Interviewer: The target is an ACB domain-containing protein from Allacma fusca, with this sequence: MGLREEFEEAVKAIQALPKDGPYQATNDEKLKFYGWFKQATEGKCTTEKPAFYNVIGRAKWNAWNDLGDMSAEECMRLYLDEYANVRKIADGLAPAS

The starting design is a 64-residue minibinder: GLAEEVLKLIEEAKKYKYFDAKPFYKLYRKYKNSPEAREEGLKALKEMLEGVLKQLKEMEKENQ

Backbone model:
């Protein structure tokens, strides 16, 4: 299975995780997954910074924009590395963070 | 009063990681010191901060 196929499967798996399971995402972790996903699928951030009173939009924008020139492949690998940690928690092989 | 209410909202929002207080203090000082714009400006700022707090609380709700 190639890198992109593994990445796409991990994206689906994250979305399918039970809300009441051992993995409980922090906002920081959700934003990491979001930024890597955006860079991997859409490339470098080219949108304008949202207004200062749009807190959710700014957090998402920063998570994407701060990746700079990071390649799509590196974003997919970082996503998969973090997903591996999520799987360990979800499967009961590591303590919930 | 209205100025005190705005400051209380800023201090409450500061408890959250994703809140940037700087532009809100800037607007507070601008409106507080402008007799013609004070009431309308501070009222608008209060409403804006209430919306900001709603967003911050929604973000925290997903972690709890």
């Amino acid at each position: 299975m190639g890198l992109r196929e593994e990445f796409e499967e991990a994206v689906k798996a994250i979305q399918a995780l039970p809300k009441d399971g051992p993995y409980q995402a922090t906002n920081d972790e959700k934003l990491k997954f979001y930024g890597w996903f955006k860079q991997a699928t859409e490339g470098k951030c080219t949108t304008e910074k949202p207004a200062f009173y749009n807190v959710i939009g700014r957090a998402k924008w920063n998570a994407w924009n701060d990746l700079g020139d990071m390649s799509a492949e590196e974003c997919m690998r970082l996503y998969l590395d973090e997903y591996a940690n999520v799987r360990k928690i979800a499967d009961g092989l590591a303590p919930a963070s | 009063g209205l100025a005190e209410e705005v400051l209380k909202l800023i201090e409450e929002a500061k408890k959250y990681k994703y809140f940037d207080a700087k532009p809100f203090y800037k607007l507070y000082r601008k409106y507080k010191n402008s007799p013609e714009a004070r009431e309308e400006g501070l009222k608008a700022l209060k409403e804006m901060l209430e919306g900001v707090l709603k967003q911050l609380k929604e973000m925290e709700k997903e972690n709890q």

How does it sit?

Designer: Binder residues P23, F24 and L27 in helix 2 and M48 in helix 3 gather around target F52. Helix 3 continues across target Y53, V55 and I56 toward N27, while a binder loop forms salt bridges with target D28 and R58. All structures and changes in binding here are computed, not measured.

Interviewer: With that as the reference, what does the binder substitution N63->R do?

Designer: N63, in the tail, rests against target T26 and N27 and hydrogen-bonds to the latter's backbone. The substitution is predicted to be harmless. Arginine finds no lasting partner, so those contacts seem dispensable here. Without a gain, the reference stays.

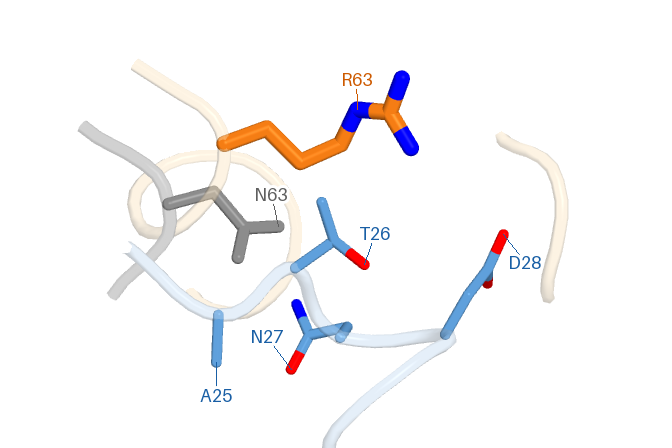
N63->R near target T26 and N27, with the old side chain gray, the new one orange and target residues blue. These views use one predicted model apiece and draw its polar contacts as dashes; a bond that most other predictions lack is treated as absent in the text.

Interviewer: What about F24->T with M59->Q?

Designer: F24 lies against target F52 and Y53, and M59, in helix 3, against target N27 and I56. The calculation strongly disfavors this mutant. No reliable pose emerges. Making two hydrophobic contacts polar may be responsible, though their effects can't be separated.

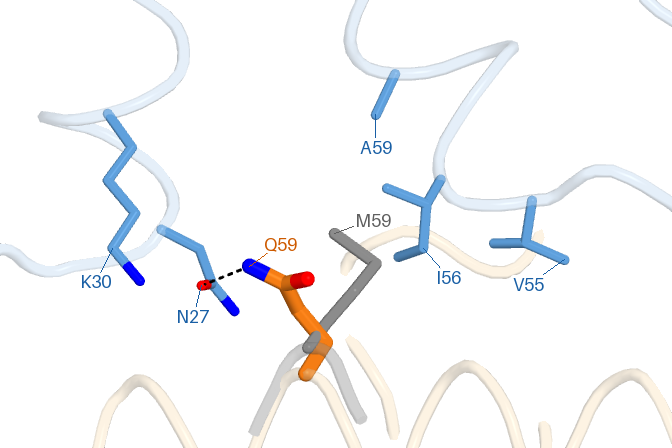
M59->Q with target N27, K30 and I56.

Interviewer: And E60->Q?

Designer: E60, in helix 3, only grazes target N27. Affinity is expected to stay about the same. Glutamine makes no persistent contact, suggesting that the charge matters little.

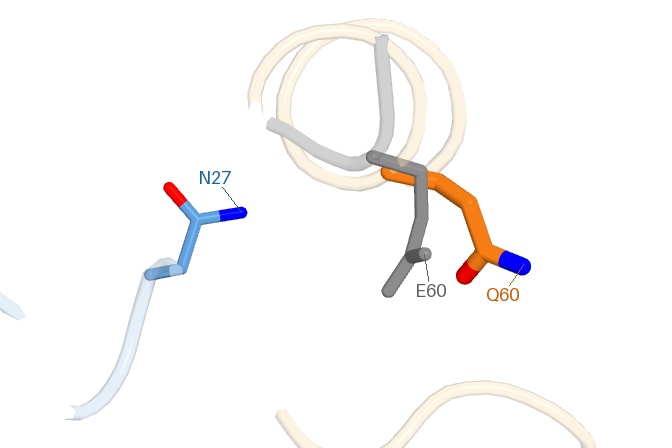
E60->Q beside target N27.

Interviewer: How does F24->K with E62->Q fare?

Designer: F24 meets the target's aromatic pair, F52 and Y53, while E62 in the tail brushes target A25, N27 and K30. Binding is predicted to weaken sharply. The binder can't be placed with confidence, perhaps because a charged lysine suits that aromatic patch poorly.

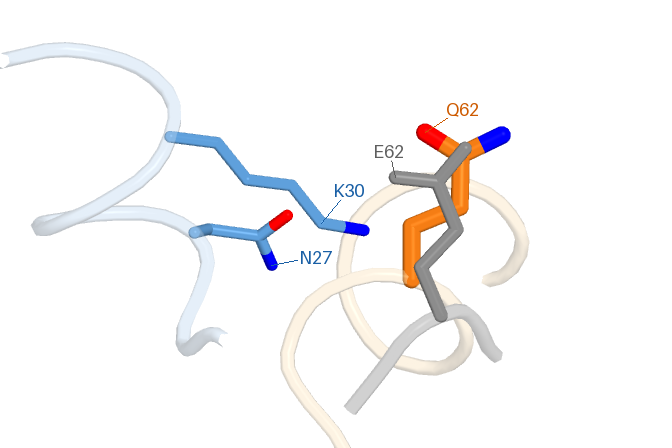
E62->Q, with the mutant laid onto the reference pose, near target N27 and K30.

Interviewer: What about F24->V with M48->F?

Designer: Both original residues touch target F52 and Y53. This pair is predicted to be very harmful, and again the pose is uncertain. Both replacements are hydrophobic, so shape probably matters here as well.

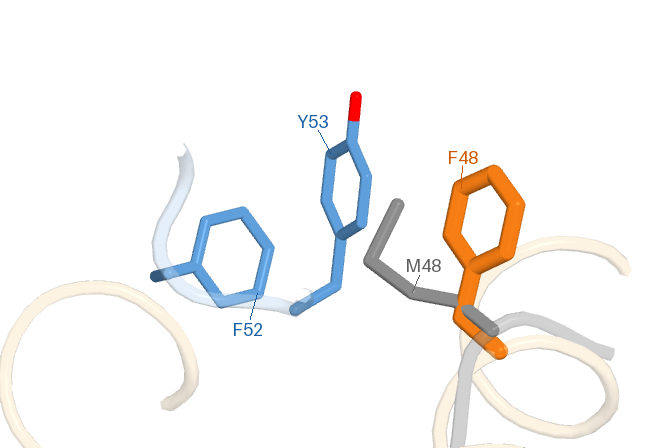
M48->F with target F52 and Y53.

Interviewer: And F24->I with N63->E?

Designer: F24 contacts target F52 and Y53, and N63 contacts target T26 and N27. The mutant is expected to reduce affinity. Isoleucine retains only target F52, and glutamate holds nothing steadily. A smaller, branched side chain may be unable to span both rings, although the glutamate could contribute too.

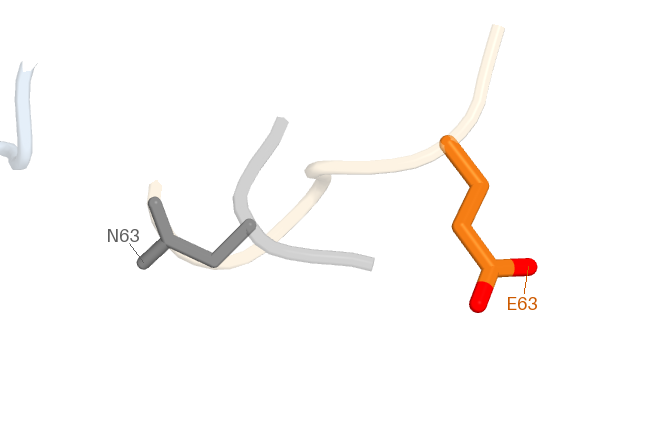
N63->E, with the old binder laid onto the new pose and no target residue close enough to draw.

Interviewer: What happens with Y18->G and P23->K?

Designer: Y18, in the loop, lies against target N27, L31 and A59 and hydrogen-bonds to target D28. P23 touches target F52. The calculation disfavors the combination. Glycine loses the tyrosine's contacts, while lysine still reaches target F52. Elsewhere, F24 loses target Y53, and M59 gains target V55 but drops its hydrogen bond to target N27. Adding glycine and removing proline may loosen the binder's backbone.

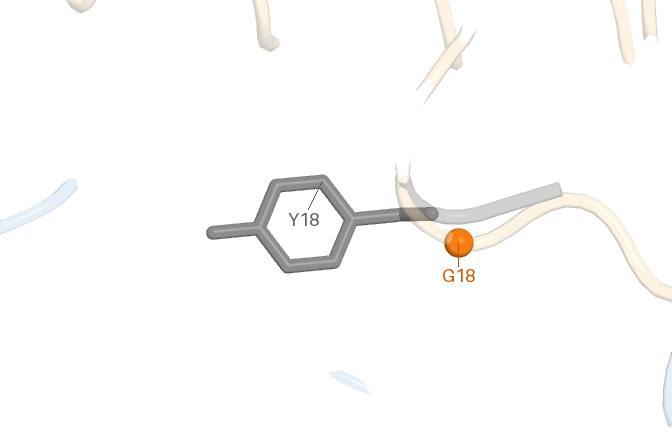
Y18->G, with the old binder overlaid on the new pose and no target residue within drawing range.

Interviewer: What about E62->V?

Designer: E62 only skims target A25, N27 and K30. Valine is predicted to be harmless. It settles against target Q24, a contact apparently too peripheral to matter, so the starting design remains the reference.

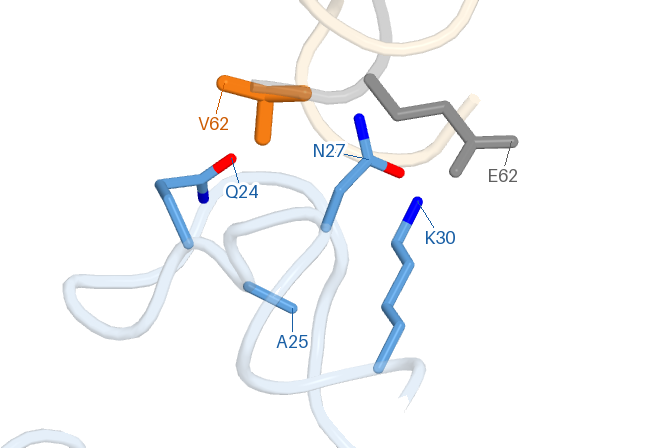
E62->V with target Q24, A25, N27 and K30.

Interviewer: And M59->F with N63->Q?

Designer: M59 touches target N27 and I56, N63 touches target T26 and N27, and each has a hydrogen bond with that N27. The pair is predicted to strengthen binding and becomes the reference. F59 additionally reaches target K30 and L31, and its backbone now bonds to target K30, as does that of E60. Q63 moves to target K19, while D20 loses its salt bridge to target R58. The broad ring plausibly fills the space between the target's helices better, though this mutant alone can't assign credit.

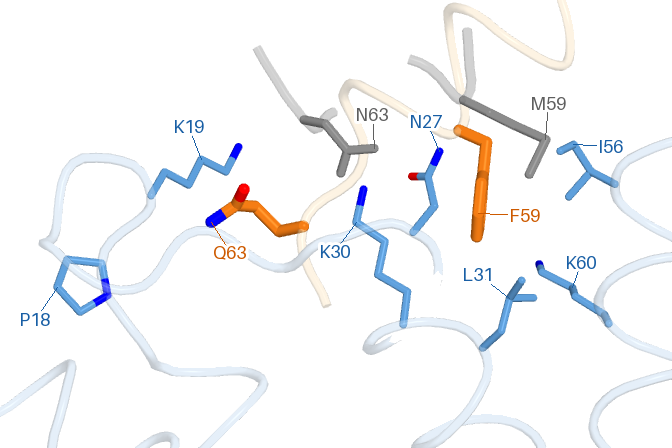
M59->F and N63->Q with target K19, N27, K30, L31 and I56.

Interviewer: What does M48->F do by itself?

Designer: M48 sits against target F52 and Y53. The substitution is predicted to be harmful. Phenylalanine keeps neither contact, although Q63 gains a hydrogen bond to the backbone of target L17. Flexible methionine probably fits beside those rings in a way that a rigid ring cannot.

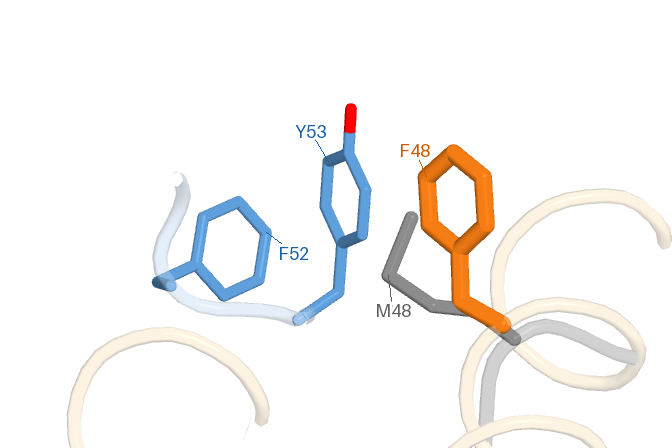
M48->F beside target F52 and Y53.

Interviewer: How about G51->N with K61->A?

Designer: Both are in helix 3, where G51 has no stable target contact and K61 just brushes target K30. The calculation favors this mutant, so both substitutions carry forward. N51 still has no steady partner, and A61 only grazes target K19 and K30. Elsewhere, Y18 gains target I56, and F19 and F24 gain target V55, while contacts with target D28, Y53 and N54 are lost. Direct contacts don't explain the result, though a steadier helix might.

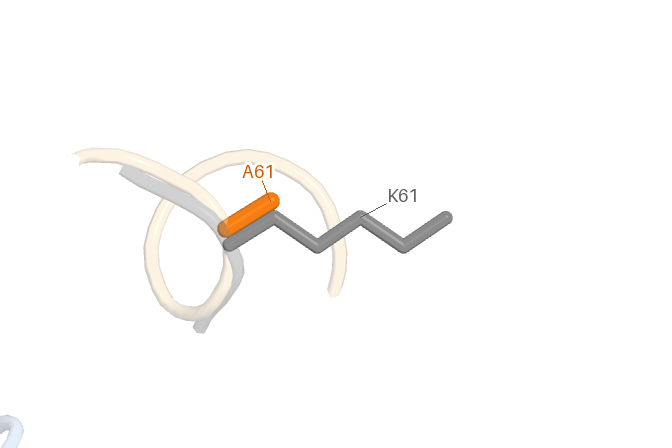
K61->A, with no target residue near enough to draw.

Interviewer: And Y25->R with F59->M?

Designer: Y25, in helix 2, has no regular target partner, whereas F59 nestles among target N27, K30, L31, I56 and K60. This is expected to reduce affinity greatly. The pose shifts, arginine finds no partner, and methionine keeps only target N27 and I56. Losing the ring is a likely cause, but Y25->R could also matter.

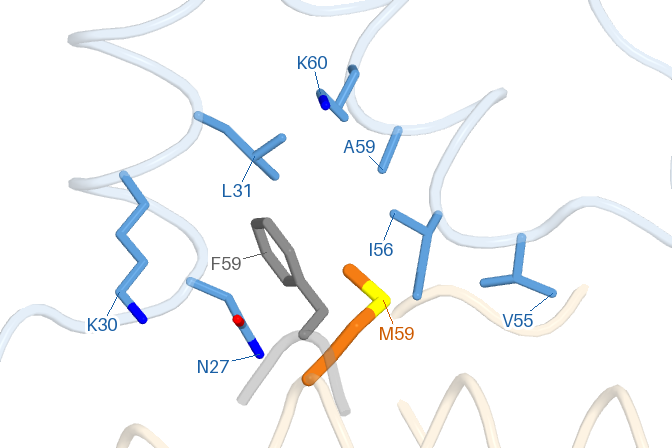
F59->M with target N27, K30, L31, I56 and K60.

Interviewer: What about F59->M alone?

Designer: F59 has those same contacts, plus its backbone hydrogen bond to target K30. The reversal is strongly disfavored by the calculation. Methionine loses target K30, L31 and K60, and its backbone bonds to target N27 instead. F19 and F24 also let go of target V55. This isolates position 59 and suggests that its ring helps seat the wider interface.

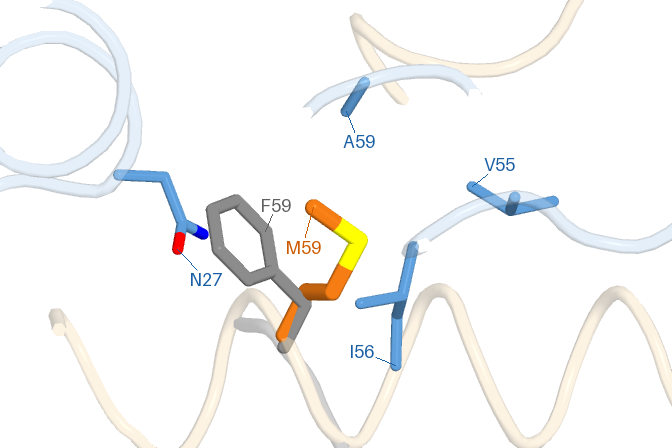
F59->M, with the old binder laid onto the new pose, near target N27, V55, I56 and A59.

Interviewer: How does P23->R with F59->Y fare?

Designer: P23 leans on target F52, and F59 occupies the site around target L31 and I56. Binding is predicted to weaken greatly, with no dependable pose. Tyrosine's hydroxyl may be hard to bury there, or arginine may disturb helix 2.

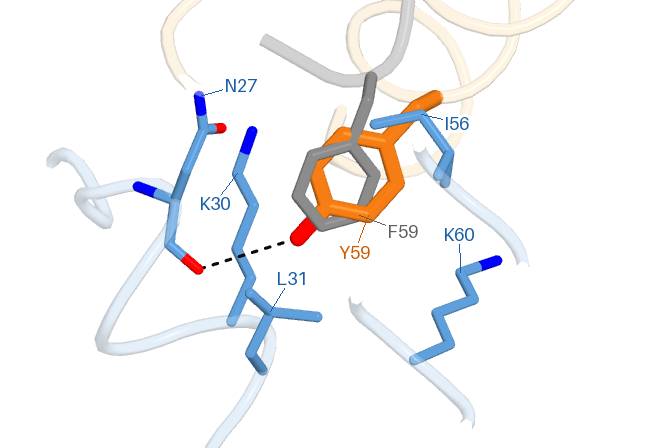
F59->Y among target N27, K30, L31, I56 and K60.

Interviewer: And F59->M with Q63->N?

Designer: F59 fills that same site, while Q63 touches target K19 and hydrogen-bonds to the backbone of target P18. Restoring both starting residues is predicted to be harmful. The pose shifts, with M59 on target N27 and I56, N63 back on target T26 and N27, and D20 again paired with target R58. The predicted loss is milder than for F59->M alone, so those recovered contacts may partly compensate.

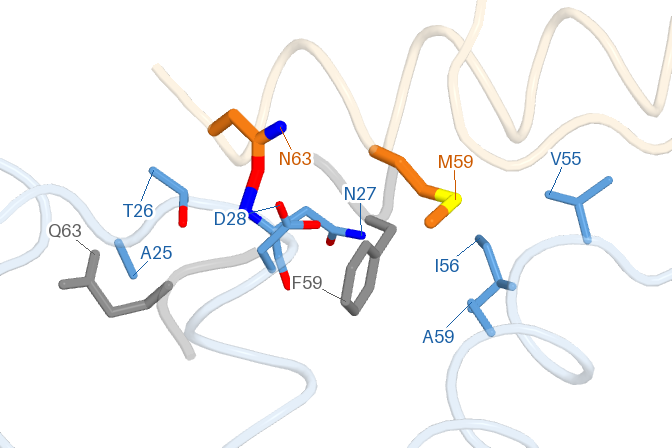
F59->M and Q63->N with target T26, N27 and I56.

Interviewer: What about Y18->T with E62->M?

Designer: Y18 now touches target N27, L31, I56 and A59, and the backbone of E62 bonds to target K30. The pair is predicted to be harmless, leaving the reference unchanged. Threonine keeps only target A59, F19 loses target V55, and F59 loses target K60. Methionine preserves the backbone bond, which needs no particular side chain. The tyrosine ring seems less important than its contacts suggest.

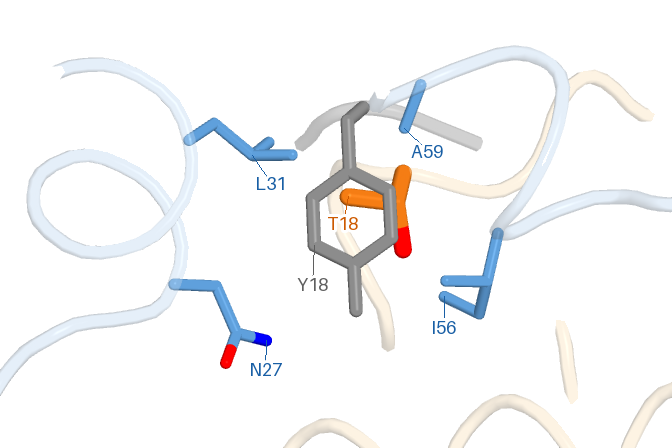
Y18->T with target N27, L31, I56 and A59.

Interviewer: And F24->E with Q55->D?

Designer: F24 contacts target F52 and V55. Q55, in helix 3, lies against target V55 and hydrogen-bonds to the target backbone at Y53 and V55. The calculation heavily disfavors this mutant. Glutamate retains target F52, but aspartate merely grazes target I56, and L56 slips from target V55 to I56. Aspartate is shorter and lacks glutamine's hydrogen-bond donor, which may compound the cost of putting charge beside a hydrophobic patch.

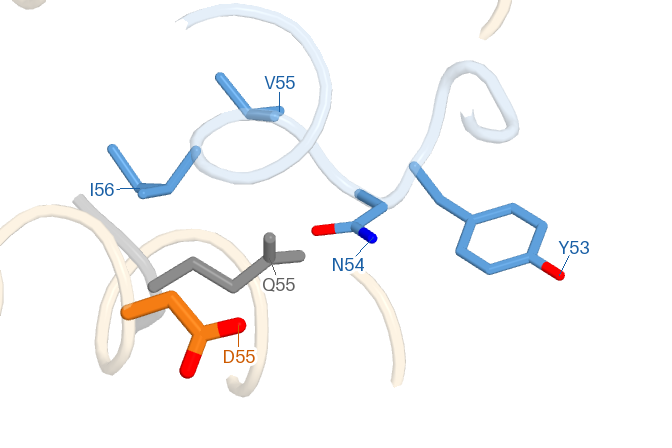
Q55->D with target Y53, N54, V55 and I56.

Interviewer: What does L56->F do?

Designer: L56, in helix 3, touches target V55. The substitution is expected to enhance affinity and joins the reference. Phenylalanine covers both target V55 and I56. Y18 regains its hydrogen bond to target D28 while leaving target N27 and I56, and F19 leaves target V55. The larger side chain probably buries this hydrophobic ridge more fully.

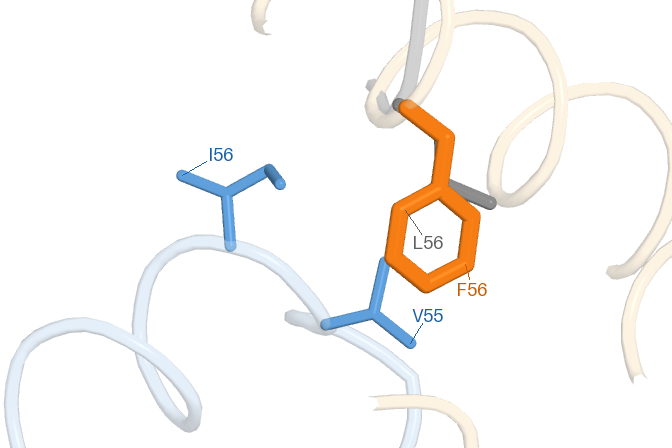
L56->F beside target V55 and I56.

Interviewer: Which design comes out best overall?

Designer: The one carrying G51->N, L56->F, M59->F, K61->A and N63->Q, which the calculation strongly favors over the start and places in a confident pose: GLAEEVLKLIEEAKKYKYFDAKPFYKLYRKYKNSPEAREEGLKALKEMLENVLKQFKEFEAEQQ

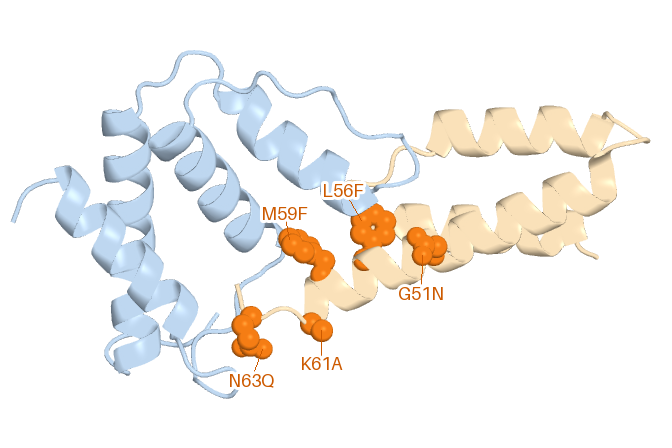
The final complex, with the target pale blue, the binder pale orange and side chains that differ from the start as orange spheres.

Interviewer: So what does this target want from a binder?

Designer: The predictions favor well-fitted hydrophobic side chains at neighboring sites. The clearest evidence is for phenylalanine at binder position 59, among target N27, K30, L31 and I56, phenylalanine at 56, over target V55 and I56, and flexible methionine at 48, against target F52 and Y53.

They also favor keeping aromatic F24 against that same pair and the Q55 amide bonded to the target backbone, although those positions change only alongside others. N51 and A61 are favored together, for no clear reason at the interface. K17 keeps a salt bridge with target D28, but its value is untested, while positions 60 and 62 appear tolerant and bond through their backbones.

The predictions argue against methionine at 59 and phenylalanine at 48. With less certainty, since the evidence comes from paired substitutions, they also discourage smaller or charged residues at 24, aspartate at 55, polar groups at 59, and glycine at 18 combined with lysine at 23.